# Mutating a minibinder against MukE

The target is the chromosome partition protein MukE from Betaproteobacteria.

Target sequence: MNYLDRHFVDADLILRRGGHINRSNLSLYQFLIDNFDDFKTFYQGYQCELVQHSDGFFFLLSKGGLIPCRILPKTCVHLGMFIALKTRDPEITRSSGRISLFNLMQSIETSVPRETLQLVYAPKQRESTSDNRIAEEIRKALKTLADLRFIELQGDTIKPLEAINRFAELARHDNNPDEMSRLVLTEHKGVVFQAYEEESEEEVDEDRDENEGTD

Starting binder: MSEDEEDKIYYFKSNGDELKFKNKKSIEEFYEIIKSLADVAEDDLREHFEDLAEALQDALDEISR

Predicted starting complex, target first:
């Protein structure tokens, strides 16, 4: 594999940051198909598994020692699951696979109890300002999902990509009937999953309240 | 919740991905999220969200034990 090829550089920059290479990016996706064994061996040296998902996307599973694991806040997990749910709606087929931000916001408001929305998107906000904060946090979560290539975001138009199905699979157990997943008590250590490229924004939702000049 | 649980990380593993929680309250909040998704989902996706909600409830019950 030619490590100076632009396709290699583009793929590595996406995958290393916890992003996804979707079938919708046909040229880059095909490059990974053609060079899968080389990429797999390359990333094994970084204690990562390159996954080719049957729904048409690639991503890295990192053990966190050399390439940091990407950790998504609960806002991104909720929104990702919600968007994955919306891709099963026949209405999205009639919209050429696109969802308007306005329709997404309305769907969330009608589908999710207000107390739950505040707990997810504005947990420390006063009631008088919670609606603006919820909308702002949803927009921030959309940007994060787009940066990781779960969606495309163009203005107020959202196009779910194949990788959104990863959020549907978070809920799924039946593909691994003998695999047991259970909450395990571990000590909270401020784990090493920090991606140093993210110092400009930090992944902690608790700092959200300071953007308004309130605390 | 007890003070002893404040220093723990709870996680739920599914297909190589992890759902990580700082404390019991975070699990309770996520349970409500999953219940709301299950309420509007259909077919097999509803079953998946309901199964996850049950696993979260089981974890909450075990923590409270």
């Amino acid at each position: 594999m030619n490590y100076l090829d632009r396709h290699f550089v583009d793929a590595d920059l996406i995958l290393r940051r916890g992003g996804h290479i979707n079938r919708s990016n046909l040229s880059l996706y095909q490059f990974l198909i053609d060079n899968f064994d080389d990429f797999k061996t390359f990333y094994q040296g970084y204690q990562c598994e390159l996954v080719q998902h049957s729904d048409g996307f690639f991503f890295l599973l990192s053990k966190g020692g050399l390439i940091p694991c990407r950790i998504l806040p609960k806002t991104c997990v909720h929104l990702g699951m919600f968007i994955a749910l919306k891709t099963r709606d026949p209405e999205i087929t009639r919209s050429s696979g696109r969802i308007s931000l306005f329709n997404l916001m309305q769907s969330i408001e009608t589908s999710v109890p207000r107390e739950t929305l505040q707990l997810v998107y504005a947990p420390k906000q006063r009631e008088s300002t919670s609606d603006n904060r919820i909308a702002e946090e949803i927009r921030k979560a959309l940007k994060t999902l787009a940066d990781l290539r779960f969606i495309e975001l163009q203005g107020d138009t959202i196009k779910p990509l194949e990788a959104i199905n990863r959020f549907a699979e978070l809920a799924r157990h039946d593909n691994n009937p003998d695999e047991m997943s259970r909450l395990v008590l571990t000590e909270h250590k401020g784990v090493v999953f920090q991606a140093y490229e993210e110092e400009s924004e930090e992944e902690v939702d608790e700092d959200r309240d300071e953007n308004e000049g309130t605390d | 919740m007890s003070e002893d649980e404040e220093d723990k990380i709870y996680y739920f593993k599914s297909n190589g991905d992890e759902l990580k929680f700082k404390n019991k309250k975070s699990i309770e909040e996520f349970y409500e999220i999953i219940k709301s998704l299950a309420d509007v989902a259909e077919d097999d996706l509803r079953e998946h969200f309901e199964d996850l909600a049950e696993a979260l409830q089981d974890a909450l019950d075990e923590i409270s034990r």

All structures and changes in binding described here are predictions, and none has been measured.

## Helices 2 and 3 and the first strand

The first mutant, N15Y with E29R, is predicted to bind much more weakly than its parent, the starting design. Glu29, on the binder's helix 2, forms a salt bridge with target Lys74 and lies against Leu119, while the binder's loop residue Asn15 only grazes the target. The mutant cannot be placed with confidence. Arginine would turn an attraction to Lys74 into a repulsion, a plausible cause, although the bulky tyrosine may contribute.

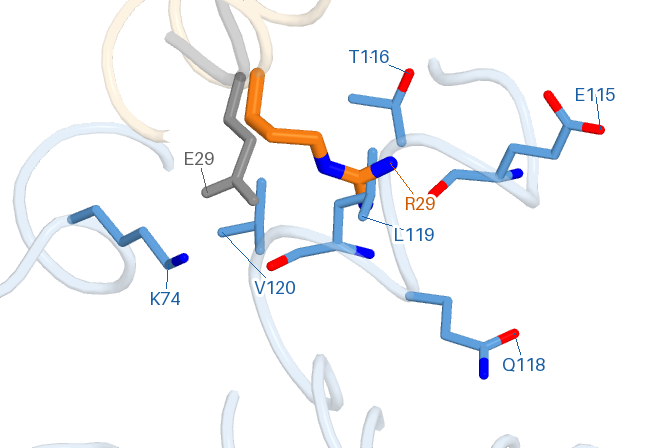
E29R, overlaid on the parent's pose near target Lys74 and Leu119, with the old side chain gray, the new one orange and target residues blue. Dashes in these pictures mark polar contacts in a single prediction; some don't hold up in repeat predictions, and the text doesn't count them.

Y11Q with L52F leaves predicted binding about the same, and the parent stays. Tyr11, on the binder's first strand, rests against target Val184 and shares a backbone hydrogen bond with it. In the mutant the binder moves, and Gln11 meets target Cys69 and Ile71 instead. On helix 3, phenylalanine keeps Leu52's contact with target Ala171, suggesting room for a larger hydrophobic group.

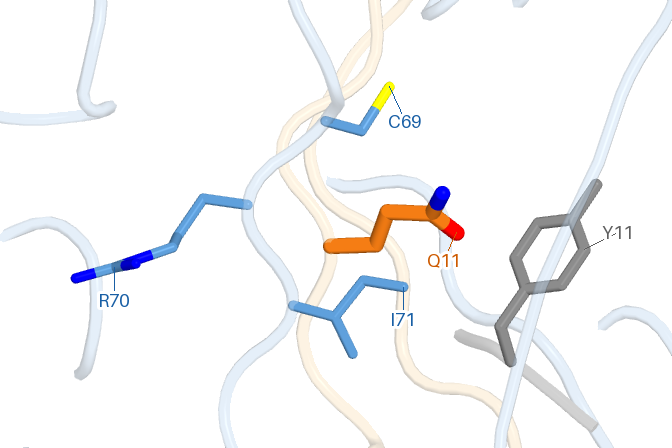
Y11Q beside target Cys69, Arg70 and Ile71, with the parent overlaid on the mutant's pose.

V40I with L45I is predicted to strengthen binding, and this mutant becomes the parent. On helix 2, Ile40 keeps the valine's contacts with target Leu85 and Ser111 and also reaches Phe82. On helix 3, Ile45 stays against target Leu85 and Arg88 but gives up Ala168. The binder's Leu37 also gains target His78. The extra methylene at position 40 may fill this hydrophobic surface better, though neither mutation is tested alone.

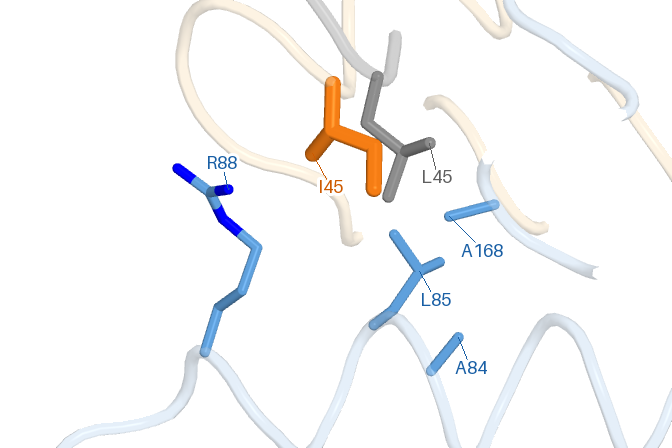
L45I among target Ala84, Leu85, Arg88 and Ala168.

## The rim of the interface

Predicted binding is much weaker for E32N with E62A. Neither Glu32 on helix 2 nor its replacement holds a lasting contact, and Glu62 on helix 3 only brushes target Arg182, which Ala62 no longer does. The binder shifts, its Ser14 losing a hydrogen bond to the backbone of target Glu169 and its Leu37 leaving target Leu85. Contacts at the mutated sites do not explain so large an effect.

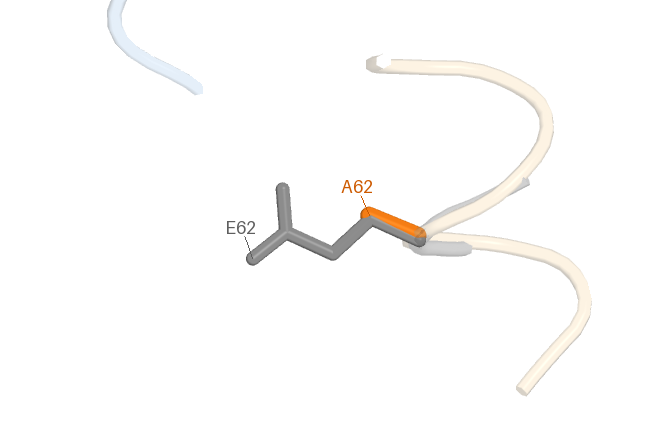
E62A, with the parent overlaid on the mutant's pose and no target residue near enough to draw.

The Y10Q and K22E mutant is predicted to bind more weakly. Position 10, on the first strand, has no stable contact as either residue. Lys22, in the loop after the second strand, lies against target Tyr196, whereas Glu22 only skims Thr186 and His188 in a different binding arrangement. Lysine's long aliphatic stem suits an aromatic ring, so losing that pairing may matter.

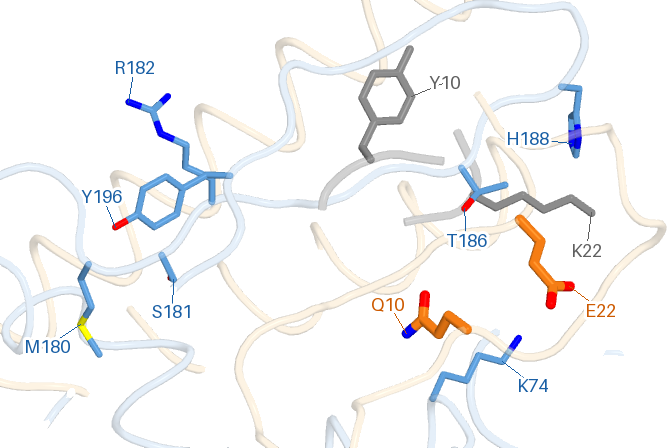
K22E and Y10Q, with target residues including Met180, Thr186, His188 and Tyr196.

Y10H with A59R is also predicted to weaken binding. Neither position 10 nor position 59, on helix 3, engages the target steadily before or after. The binder slides, however, and its Tyr11 leaves target Val184 and Thr186. Tyr10 might support the strand's placement indirectly, but the contacts offer no direct explanation.

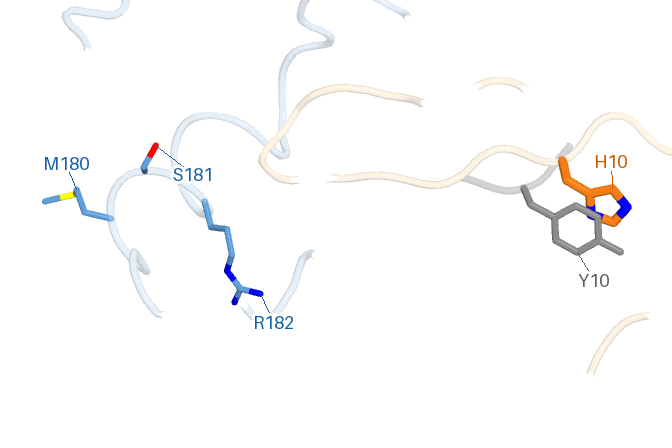
Y10H near target Met180, Ser181 and Arg182.

## The helical face and the binder's strands

With F21W and L37Y, the binder is predicted to bind far more weakly. Leu37, on helix 2, nestles among target His78, Met81, Phe82 and Leu85. Tyrosine donates a hydrogen bond to the His78 backbone and keeps Met81 and Phe82, but loses Leu85. On the second strand, Trp21 loses the contact Phe21 makes with target Ala195, and the whole binder is displaced. Either larger ring may be too much for its site.

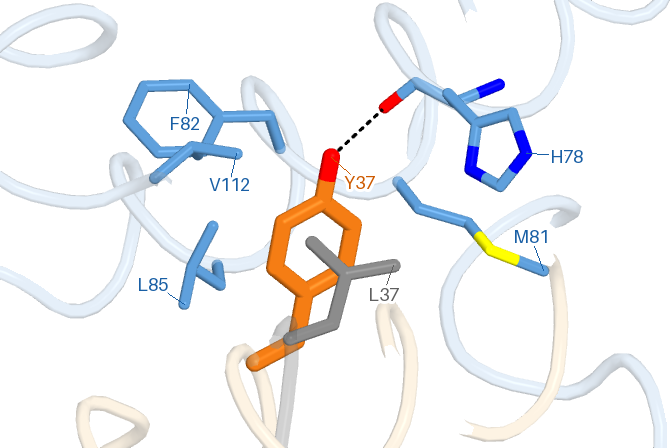
L37Y among target His78, Met81, Phe82 and Leu85.

H48S with I63V makes no appreciable difference to predicted binding and is not kept. Ser48, on helix 3, touches target Ala171 and Arg172 just as the histidine does, so the imidazole ring appears dispensable. Position 63, farther along that helix, has no persistent target contact as either residue.

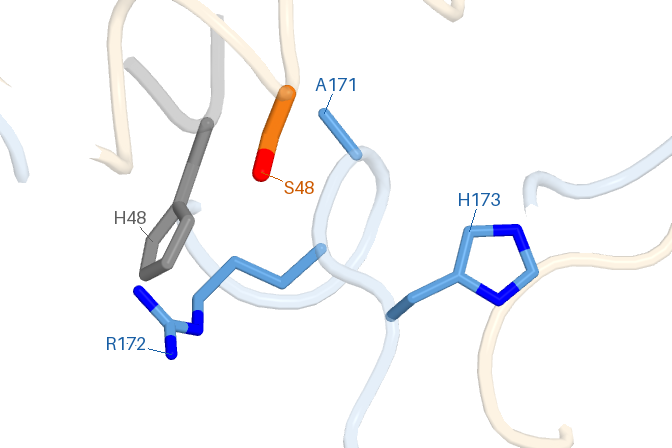
H48S beside target Ala171, Arg172 and His173.

I9Y with S36W is predicted to weaken binding sharply. Ile9, just before the first strand, grazes target Val184, and Tyr9 merely grazes Leu185. On helix 2, Trp36 presses against target Ser111 and Pro113, which the serine only approaches. The binder moves, losing Tyr11's contacts with target Val184 and Thr186 and Ser14's hydrogen bond to target Glu169. The indole may act as a wedge, though the tyrosine cannot be excluded.

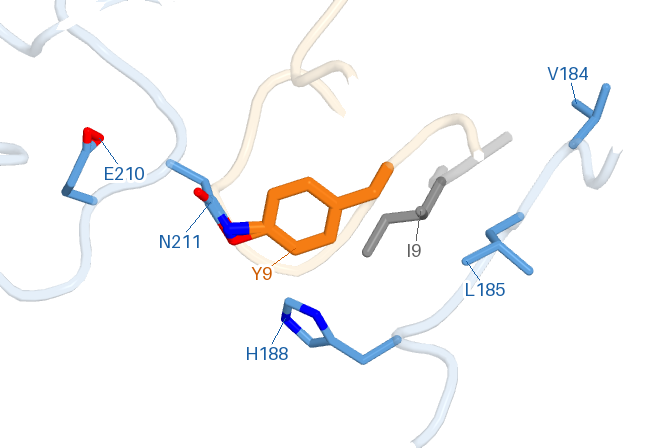
I9Y near target Val184, Leu185 and His188.

Although chemically conservative, K22R with I27L is predicted to bind more weakly. Arg22 fails to keep the lysine's contact with target Tyr196, and position 27 on helix 2 has no regular partner either way. As the binder shifts, its Phe30 leaves target Val77, and Tyr11 again comes away from target Val184 and Thr186. Positive charge alone seems insufficient at position 22.

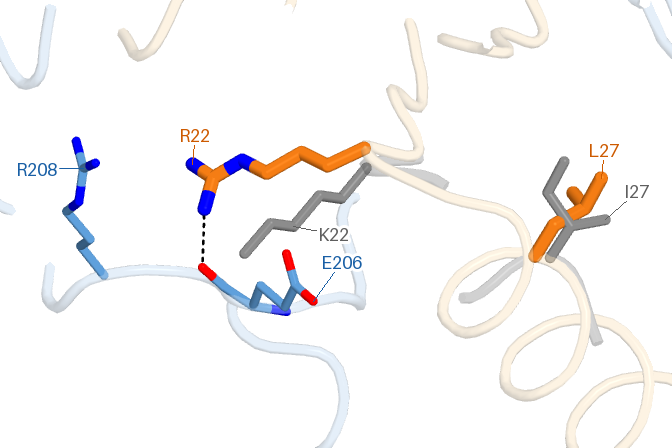
K22R and I27L with target Glu206 and Arg208, the parent overlaid on the mutant's pose.

K20Q with E29R gives much weaker predicted binding. Lys20, on the second strand, lies against target Val192 and Tyr196, and its backbone hydrogen bonds to Phe193 and Ala195. Glutamine could in principle keep those backbone bonds, but no reliable placement emerges for the mutant. Both mutants carrying E29R behave this way, which points toward the lost salt bridge with target Lys74 without proving it.

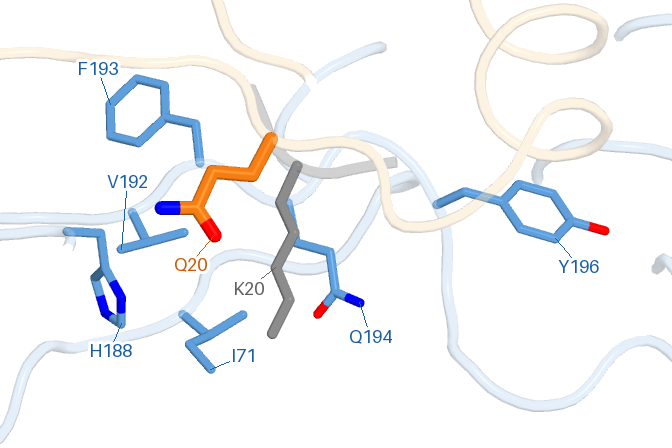
K20Q near target Val192, Phe193, Gln194 and Tyr196.

I9F with F30G is predicted to bind more tightly and takes over as the parent. Where Ile9 only brushes target Val184, Phe9 settles against Thr186 and Tyr196. On helix 2, Gly30 gives up Phe30's contacts with target Val77, Met81 and Ala195. Removing that ring may let the binder reseat, and its position does change, but the two effects cannot be separated. Tyr9 made no such contacts alongside Trp36, so an aromatic residue here is not enough by itself.

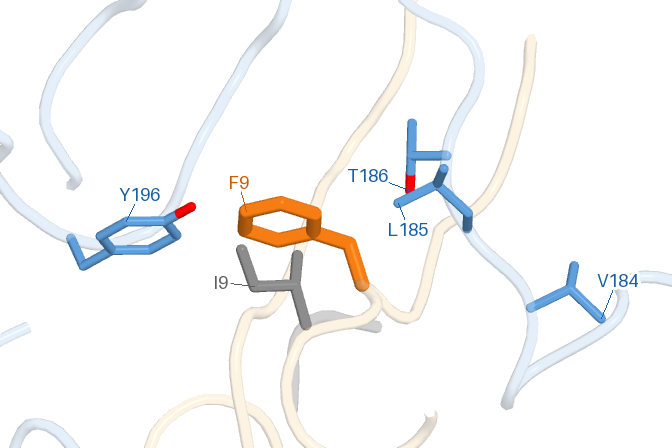
I9F with target Val184, Leu185, Thr186 and Tyr196.

## The hairpin and helix 2

S14V with I33L is predicted to weaken binding greatly. Ser14, on the first strand, hydrogen bonds to the backbone of target Glu169 and touches Leu170, while Ile33 on helix 2 fits against target His78 and Val120. The mutant has no dependable bound arrangement. Valine lacks the hydroxyl for that hydrogen bond, which seems the likelier problem, though leucine's different branching could also disturb the fit.

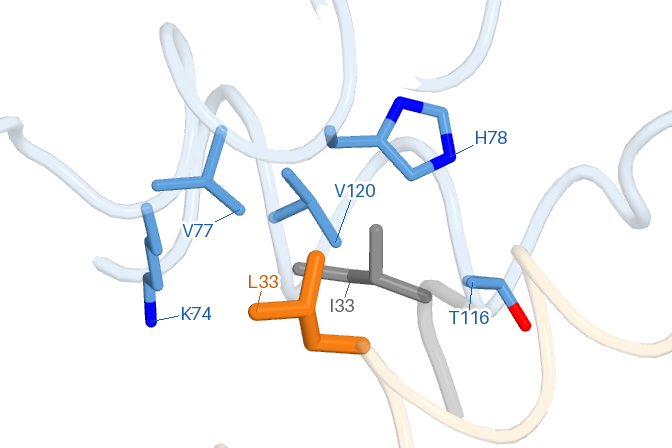
I33L among target Val77, His78, Thr116 and Val120.

Tighter binding is predicted for K13R with N15G, and both mutations are carried forward. Lys13, on the first strand, shares a backbone hydrogen bond with target Asp174 but sits near the like charge of target Lys189. Arg13 keeps the bond without that close approach. Gly15 drops the asparagine's glancing contacts with target Glu169 and Arg172. Less repulsion could explain the gain, as could glycine's ease in forming the hairpin turn.

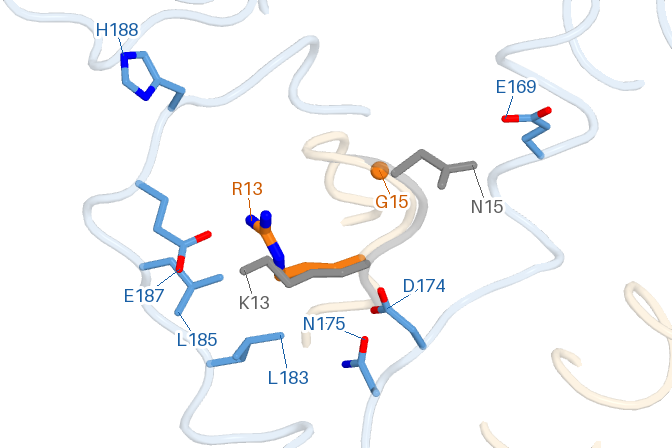
K13R and N15G, with target residues including Glu169, Asp174 and Asn175.

The Y11L and D17F mutant is predicted to bind far more weakly. Leu11 retains the tyrosine's contact with target Leu183. Asp17, on the second strand, forms a salt bridge with target Arg166, hydrogen bonds to the Val191 backbone and touches Phe193. Phe17 instead lies among target Phe150, Arg166, Phe167 and Leu170, and the binder shifts, pulling its Lys20 off target Val192. The new hydrophobic contacts apparently cannot replace the carboxylate's polar ones.

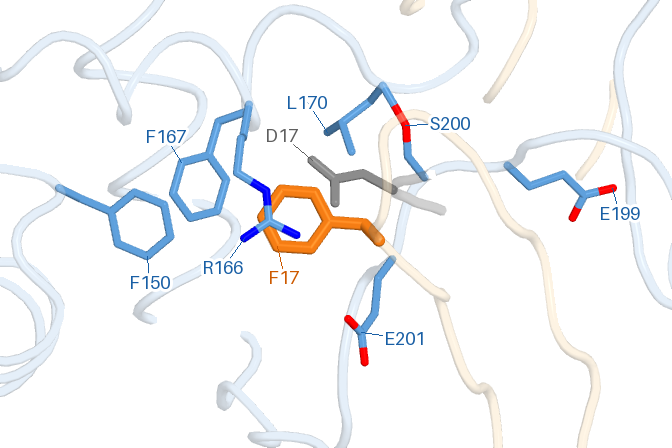
D17F among target Phe150, Arg166, Phe167 and Leu170.

F12V with K20L likewise brings a large predicted weakening. Phe12, on the first strand, covers target His173 and Met180, while Lys20 lies along target Val192 and Tyr196 and pairs with the backbone of Phe193 and Ala195. The mutant docks differently, and neither new residue holds on to the target. Both strands lose an anchor at once, perhaps because the shorter side chains lack the reach.

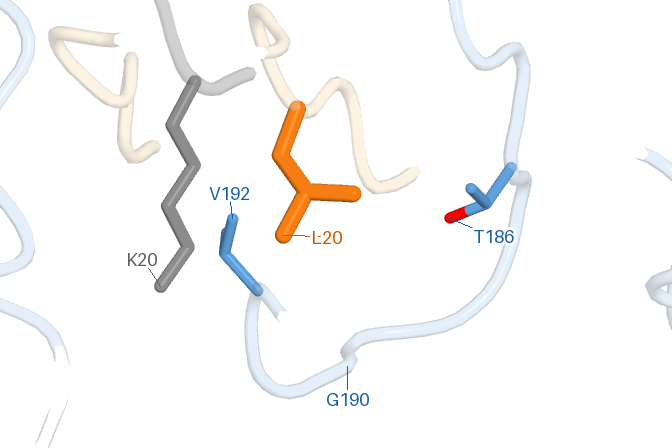
K20L near target Thr186, Gly190 and Val192, with the parent overlaid on the mutant's pose.

K22I with I40T is predicted to bind much more weakly, and the parent is retained. Lys22 normally rests on target Tyr196, and Ile40 on target Phe82 and Leu85, but the model finds no convincing position for this mutant. Threonine would put a hydroxyl against a hydrophobic patch, and branched isoleucine is a poor mimic of an extended lysine. Either could be responsible.

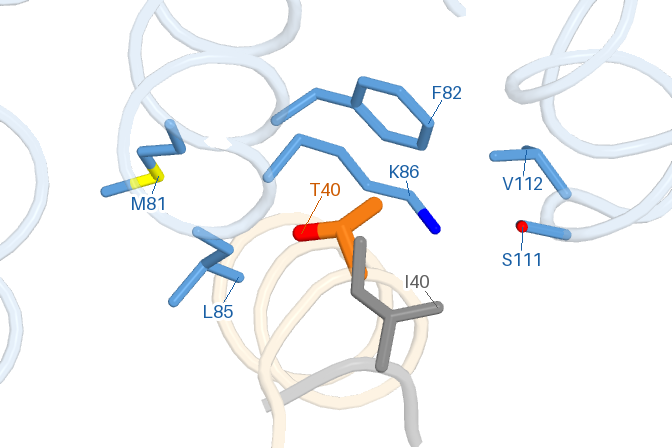
I40T, overlaid on the parent's pose, among target Met81, Phe82, Leu85 and Ser111.

## The complex as a whole

The best design carries I9F, K13R, N15G, F30G, V40I and L45I. It is predicted to bind much more tightly than the starting design, and its interface is modelled with confidence.

Final binder: MSEDEEDKFYYFRSGGDELKFKNKKSIEEGYEIIKSLADIAEDDIREHFEDLAEALQDALDEISR

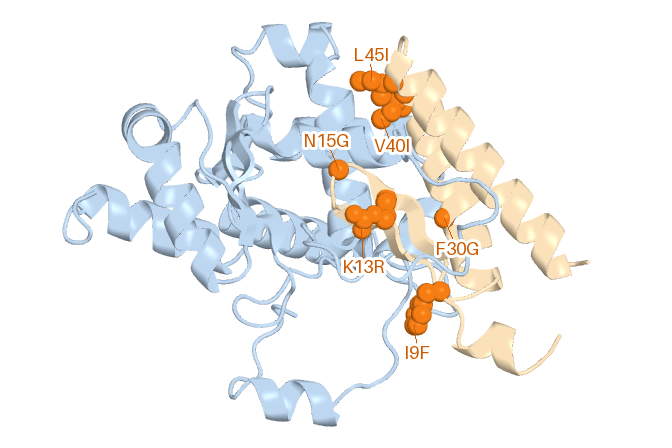
The final complex, with the target pale blue, the binder pale orange and side chains that differ from the start shown as orange spheres.

## What MukE wants from a binder

Since the mutations come in pairs, preferences at single positions remain inferences. The predictions favor aliphatic side chains against the target helix bearing His78, Met81, Phe82 and Leu85, supplied by the binder's Ile33, Ile34, Leu37, Ile40 and Ile45, with Phe49 alongside. They also favor a hairpin whose second strand pairs, through Glu18 and Lys20, with the target backbone from Val191 to Ala195. On the first strand, aromatic Phe12 covers target His173 and Met180.

Polar partners appear to fix this arrangement: acidic binder residues at 17 and 29 for target Arg166 and Lys74, and a small hydrogen bond donor at 14 for the backbone of target Glu169. Lysines at 20 and 22 lie against target Tyr196, and every mutant replacing either is predicted to bind more weakly. Arg13 with Gly15 is favored, as is Phe9 with Gly30, although Phe9 has no firm contact in the final model. Positions 48 and 52 seem more tolerant.

The predictions argue against positive charge facing target Lys74, hydrophobic replacements for the binder's Ser14 or Asp17, a polar residue at 40, and large rings at 36 or 37. Mutants that add contacts in one place while dislodging established ones elsewhere are often predicted to bind more weakly.